# Interface replacements in a minibinder against glyoxalase

The target is glyoxalase.

Target sequence: MTPSISGVEVLFVAGFGPIVSSLSASRACYLELLNLPLKPMPGNESYLNAEGLAGVKHFALWPLEQASQSCFGSDSWPADYPVPQGWLELEVVDLDAATQTLKQRGYPLLVDNRLEPWGQTVTRFLSPEGLLLGVTHTPWLRA

Starting binder sequence: SQEEALKKMEAKVRKIVDIMIAYFRNQVKKVGMSKEEARKMLRKKTKAYVEYDLKKYGLNGDIDEIADRLIAGFN

Predicted structure:
Amino acid sequence: MTPSISGVEVLFVAGFGPIVSSLSASRACYLELLNLPLKPMPGNESYLNAEGLAGVKHFALWPLEQASQSCFGSDSWPADYPVPQGWLELEVVDLDAATQTLKQRGYPLLVDNRLEPWGQTVTRFLSPEGLLLGVTHTPWLRA
Amino acid sequence: SQEEALKKMEAKVRKIVDIMIAYFRNQVKKVGMSKEEARKMLRKKTKAYVEYDLKKYGLNGDIDEIADRLIAGFN
């Protein structure tokens, strides 16, 4: 009856977290008040991640400057785009198919099926709420 | 043939692994990541790529042996 054609099939939440602008304010909130087990990522001291936090495969405070570098190649988020307050990555069965589907449906992509140097492939766009969404291919999370 | 398919798979994964090798070399040299930690992370990610492709293409292979061959140039 209803045709089910979709190139997008989400497997799990690969990552989630706030996008942060004031490291001192964010540390006061997430580390000091909430006692999250956040540690600087080796080689990227301003990116704080919580390994082993239940309920999510990767949780991190992602500096806005770095998110902007990822999406636009600049440490300044462009004024034409809403400033995201959070990021969400959703692992999909087939990233090529998911990316093609997003393009066919007219979603403007900030990152288009890009293999990042750390080995993850991502496609990024903004949700209607202004979250920085990613669909991902991350083989080391699929075990 | 299995052998030809394995060679093709390994060549595909090598392109990805070489990008990661360059990334981790930069993290060690310019950002201060320890070489031991970088090698552990590189190996873990390489094994995951090998395992994924072996399963995807119905191939049989020694994941550790293939991964160690792919990352041999990191040392």

All structures and changes in binding described here are computed, not measured.

## Helix 1 and the target's L115–W118 stretch

Trial 1 combines I19V, Q27M and E37D, and in comparison to the starting design the binder shows about the same predicted affinity. V19 settles against target L115 and P117, which I19 only grazes. M27 rests on target P42, where Q27 makes only glancing contact, but the shorter D37 loses the hold that E37 has on that proline. Gains and losses may cancel, and the starting design remains the incumbent, the best design so far.

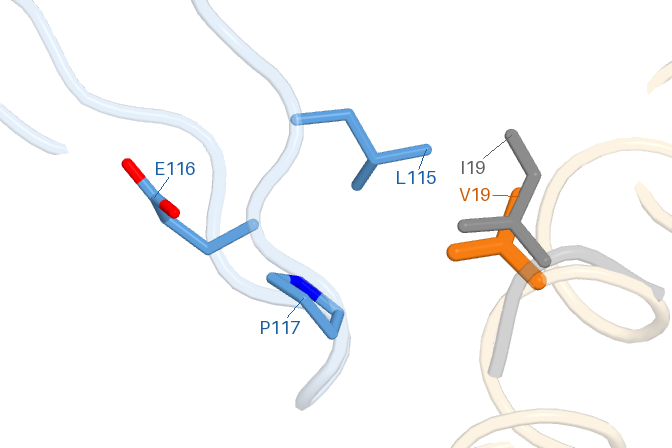
I19V is shown beside target L115, E116 and P117, with the old side chain in gray, the new one in orange and the target's residues in blue. In every panel, a dashed line is a polar contact in that particular model; only those that persist from model to model count as bonds in the text.

Applied alone in trial 2, I19V is predicted to be beneficial for binding. Valine again meets target L115 and P117 more fully than isoleucine does, suggesting that the smaller side chain fits this nonpolar patch better. By inference, Q27M, E37D or the pair masks that benefit in trial 1. I19V is carried forward.

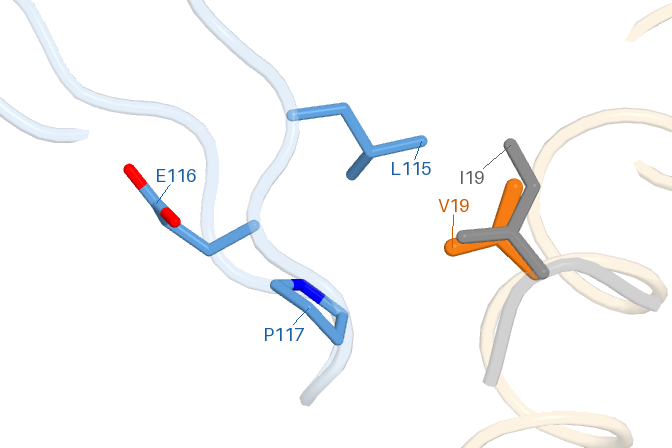
I19V is shown with target L115, E116 and P117.

Given Y23V and Y52E in trial 3, predicted binding drops sharply. In the incumbent, Y23 on helix 1 lies against target P117 and W118, while Y52 on helix 2 lies against target H137 and R142. The variant cannot be placed reliably, so its contacts are unknown. Loss of broad aromatic surfaces is a likely cause, though the cost cannot be divided between the replacements. Neither is kept.

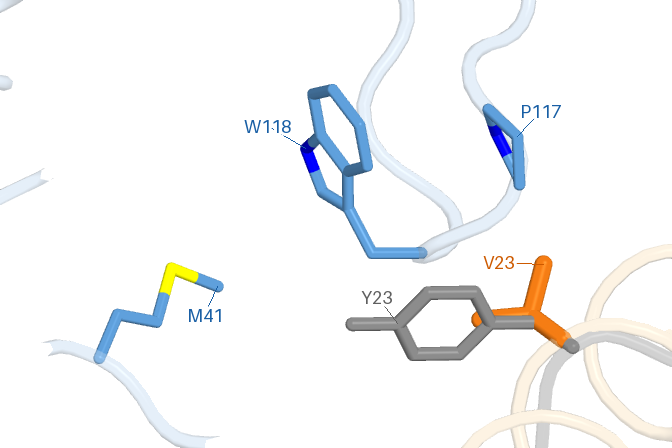
Y23V is laid onto the earlier design's pose, near target M41, P117 and W118.

## Helix 2 and the surface around target G119 and P139

Against the incumbent, V31L, K45T and Y49L in trial 4 are predicted to make a much poorer binder. Beforehand, the binder's loop residue V31 touches target G43, K45 hydrogen-bonds to the backbone of target W118 and leans on W140, and Y49 hydrogen-bonds to the backbone of target G119 and covers P139. No dependable complex emerges for the variant, which is set aside. Threonine lacks the reach of lysine and the leucine side chain cannot hydrogen-bond, so both backbone links may be lost.

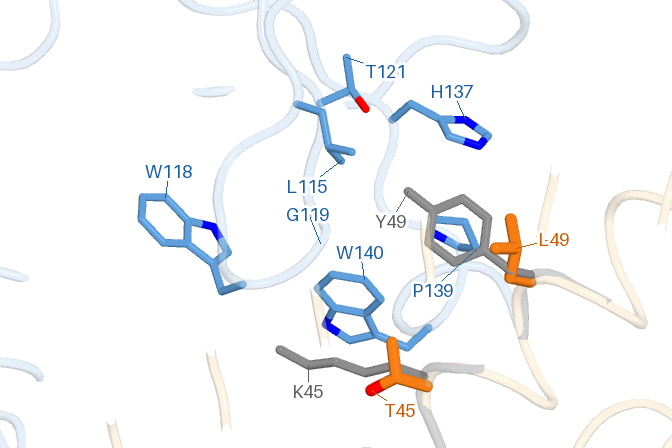
Y49L and K45T are laid onto the earlier design's pose, among target residues including W118, G119, P139 and W140.

After I16L and Y49Q in trial 5, the modelled interface is plausibly far less stable. The incumbent's I16 sits against target L115 and its Y49 ring against P139, but the variant's position is too uncertain to assign new contacts. Leucine changes the branching of a nonpolar side chain, and glutamine substitutes a flexible amide for a ring. Either could disturb the fit, and the incumbent stands.

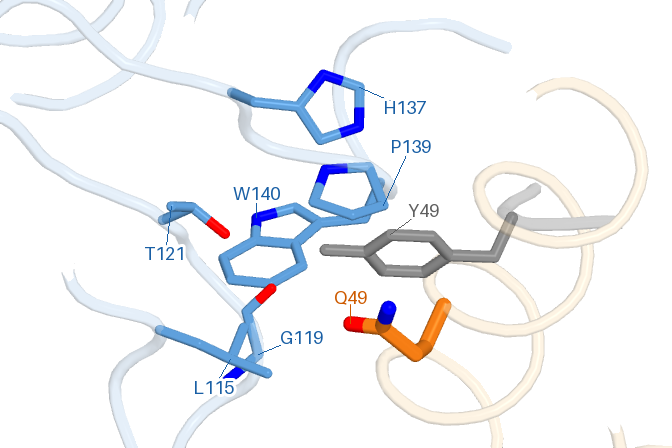
Y49Q is shown with target L115, G119, T121, H137, P139 and W140.

In trial 6, the binder carrying Y49F alone shows essentially no change in predicted affinity relative to the incumbent. Without the hydroxyl, the hydrogen bond to target G119 disappears, but the ring stays on P139 and also engages W140. That bond therefore appears dispensable when a ring remains, perhaps because the added packing compensates. The incumbent keeps Y49.

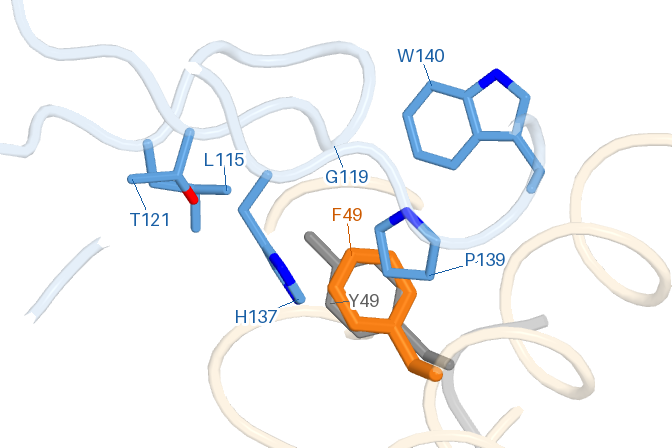
Y49F is shown among target residues including G119, P139 and W140.

Applied together in trial 7, I16T and Y49Q are predicted to be detrimental to binding. T16 still touches target L115 and Q49 still touches target P139, but the hydrogen bond to G119 is gone. Since Y49F loses that bond at no evident cost, the likelier explanation is the missing ring, the more polar threonine beside target L115, or both. The pair is discarded.

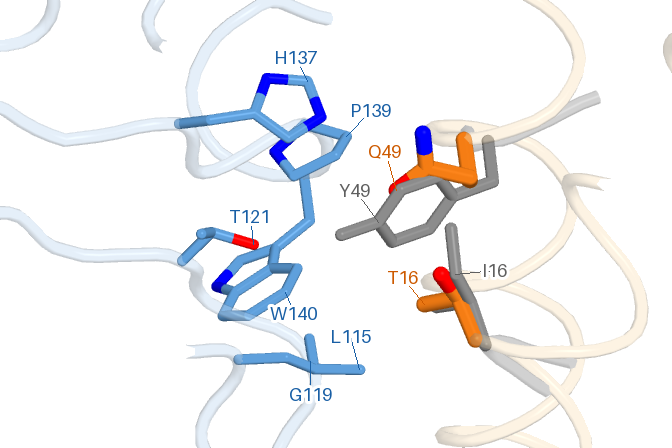
Y49Q and I16T are shown among target residues including L115, G119 and P139.

With K45H and A48L in trial 8, computed binding falls steeply. The incumbent's K45 reaches the backbone of target W118 and lies along W140, while its A48 sits against P139 and W140. The variant has no trustworthy bound arrangement. Histidine may be too short to stand in for lysine, and leucine may crowd a space suited to a methyl group. K45 and A48 are retained.

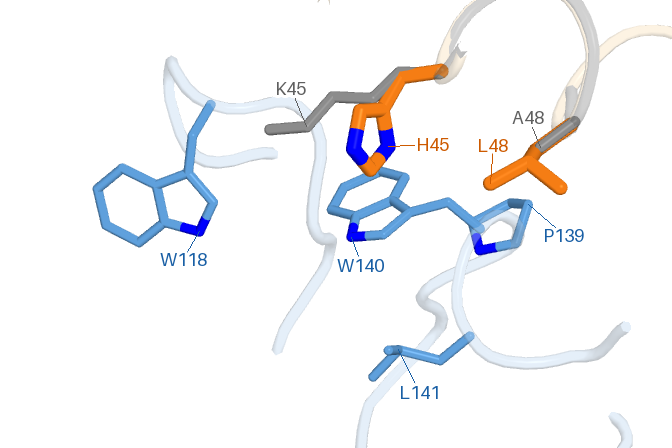
K45H and A48L are laid onto the earlier design's pose, beside target W118, P139, W140 and L141.

Trial 9 introduces I16S, M20I and Y49M, which are predicted to leave a far poorer binder than the incumbent. The original side chains contact the target at L115 (from I16), W118 and G119 (from M20), and G119 and P139 (from Y49). Where their successors would sit is unresolved. Serine offers little nonpolar surface, isoleucine is less pliable than methionine, and position 49 again loses its ring. Any of these could contribute, and none is adopted.

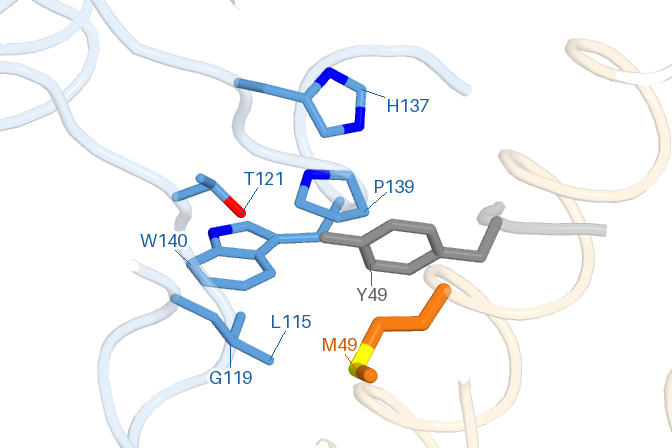
Y49M is shown among target residues including G119, H137, P139 and W140.

After V31N and Y49H in trial 10, the modelled interface is plausibly more stable. N31 touches target G43 as valine does, and H49 preserves both the hydrogen bond to target G119 and the contact with P139. Histidine offers a compact ring with a hydrogen-bond donor, and asparagine may suit the accessible backbone of a glycine. The contacts are unchanged, however, so they neither explain the gain nor show which replacement supplies it. Both enter the incumbent alongside I19V.

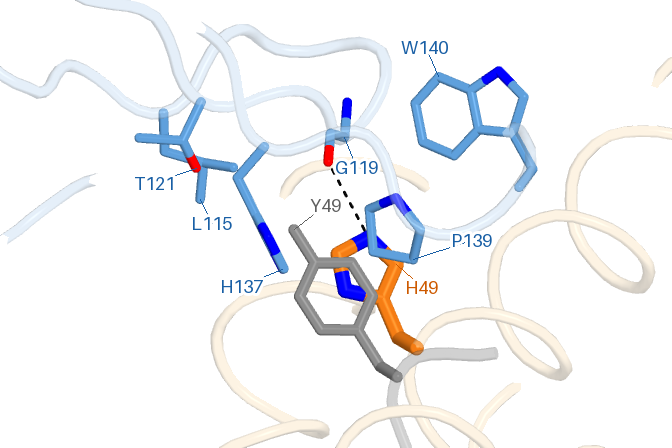
Y49H is shown with target L115, G119, T121, H137, P139 and W140.

## Contacts with target W118 and the P42–G43 loop

In trial 11, the binder carrying M20Q shows a large loss of predicted affinity in comparison to the incumbent. M20 nestles against target W118 and G119, whereas the glutamine variant finds no convincing placement. The side chains are similar in length, so this single replacement suggests that the site needs nonpolar character, with an amide being costly to bury beside the tryptophan. M20 stays.

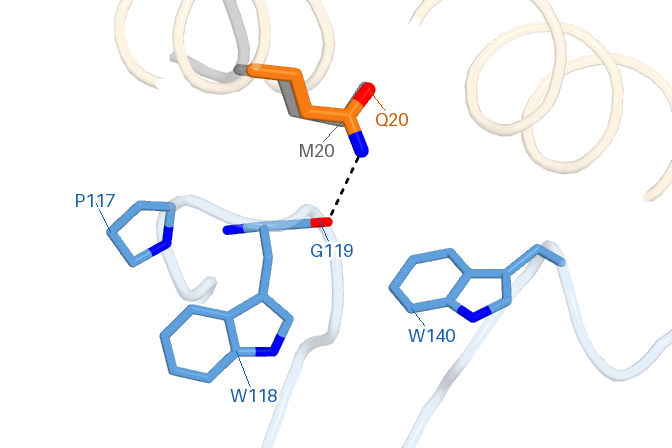
M20Q is shown with target P117, W118, G119 and W140.

Applied to the incumbent in trial 12, Q27M, E51R and G73A are predicted to benefit binding. At this stage Q27 hydrogen-bonds to the backbone of target G43. M27 instead rests against that glycine, and in the resulting design the binder's N31 bonds to its backbone. R51 gives up the faint contact of E51 with target A143, and position 73 has no persistent target contact before or after. The rearrangement around G43 may help, as may indirect effects on charge or fold, but no replacement is isolated. All three are carried forward.

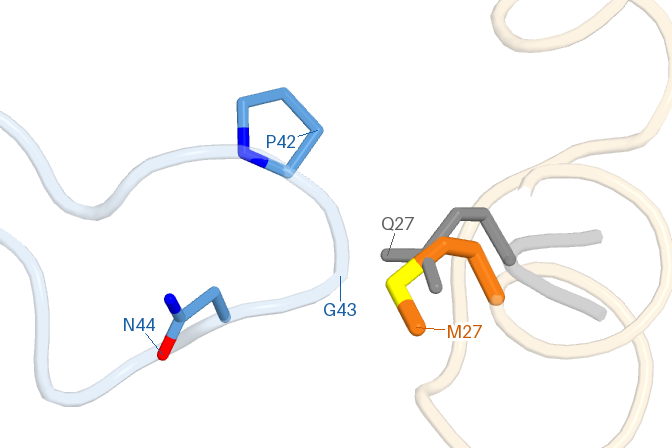
Q27M is shown with target P42, G43 and N44.

Given N31H, E37W and A48V in trial 13, expected binding drops markedly. In the incumbent, N31 bonds to the backbone of target G43, E37 lies against P42, and A48 fits against P139 and W140. The variant's complex is too uncertain to interpret. Each replacement adds bulk at an existing contact, so crowding is a reasonable guess, and the incumbent is unchanged.

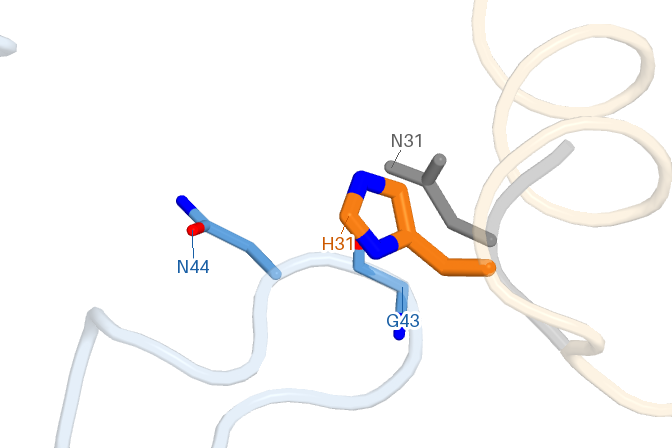
N31H is laid onto the earlier design's pose, next to target G43 and N44.

## Helix 2 and the target's P139–A143 segment

Against the incumbent, V19L, A48Y and R51Y in trial 14 are predicted to give a much poorer binder. L19 keeps the valine's contacts with target L115 and P117. Y48 keeps those with target P139 and W140 and extends to A143, which Y51 also reaches although R51 does not. These added contacts do not account for the loss. Strain from larger side chains is possible, in keeping with the advantage of valine over isoleucine at position 19 and the poor results of variants containing A48L or A48V. The variant is dropped.

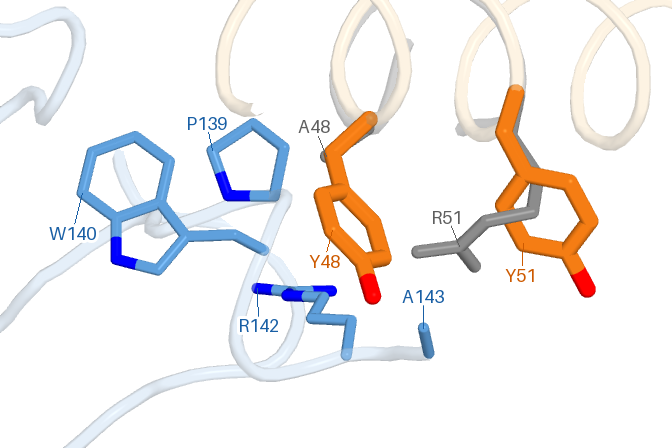
A48Y and R51Y are shown with target P139, W140, R142 and A143.

After M27L, N31M and H49I in trial 15, the computed interface is plausibly much less stable. The incumbent's M27 and N31 both meet target G43, with N31 bonding to its backbone, while H49 bonds to target G119 and covers P139. No reliable geometry is available for the variant. Its side chains cannot donate those hydrogen bonds, and position 49 again lacks a ring, which together may explain the result. The incumbent is retained.

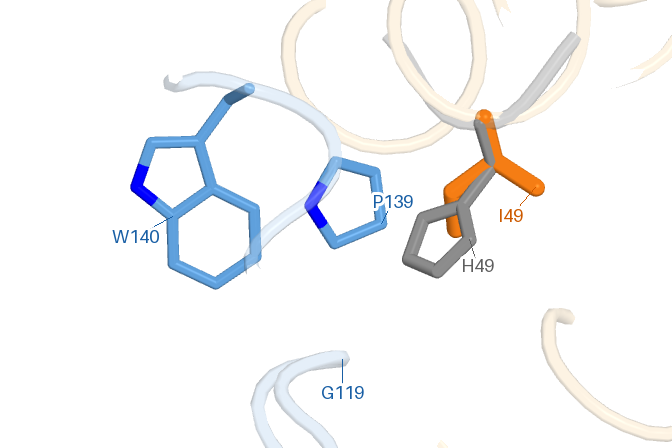
H49I is shown with target G119, P139 and W140.

In trial 16, the binder carrying A48G shows about the same predicted affinity as the incumbent. Lacking the methyl group, G48 only brushes target P139 and W140. Elsewhere, binder H49 gains contact with target W140, V19 loses contact with target L115, and K45 loses its hydrogen bond to target W118. The interface seems to absorb the smaller residue by shifting, with no net advantage, and A48 is kept.

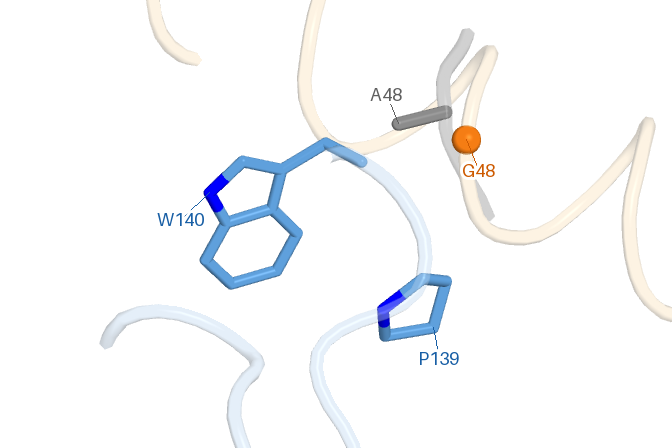
A48G is shown with target P139 and W140.

## The interface as a whole

The best design overall is the one from trial 12. It carries I19V, Q27M, V31N, Y49H, E51R and G73A, has a confidently modelled interface, and is predicted to bind far better than the starting design.

Final binder sequence: SQEEALKKMEAKVRKIVDVMIAYFRNMVKKNGMSKEEARKMLRKKTKAHVRYDLKKYGLNGDIDEIADRLIAAFN

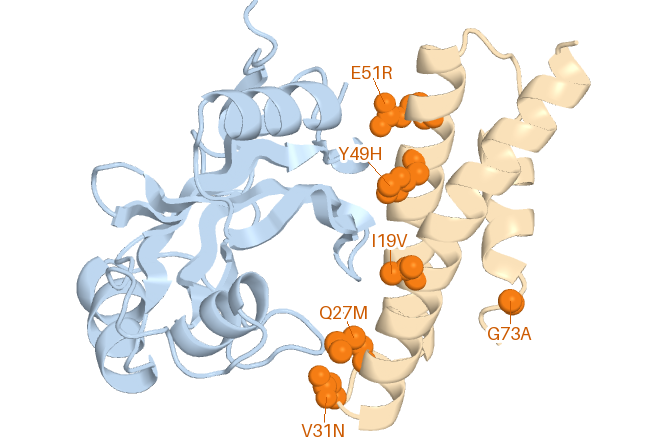
The whole final complex is shown with the target in pale blue, the binder in pale orange and the side chains that differ from the start as orange spheres.

On binder helix 1, the predictions favor a largely nonpolar face of I16, V19, M20 and Y23 against target L115 and P117–G119. The clearest evidence comes from single replacements: valine outperforms isoleucine at position 19, and methionine far outperforms glutamine at position 20.

On binder helix 2, they favor a small residue at position 48 and a ring at position 49, facing target P139 and W140. Alanine and glycine are comparable at 48. At 49, tyrosine and phenylalanine are comparable, and the best design uses histidine bonded to the backbone of target G119. That design also keeps the long K45 for target W118 and W140, and the aromatic Y52 for target H137 and R142.

At the target's P42–G43 loop, the favored arrangement places binder M27 and the hydrogen-bonding N31 on G43, with M33 and E37 on P42.

The predictions argue against a polar amide at binder position 20. More tentatively, because these changes occur only in combinations, they argue against enlarging position 48, removing the rings at 23, 49 or 52, shortening K45 or E37, and replacing I16.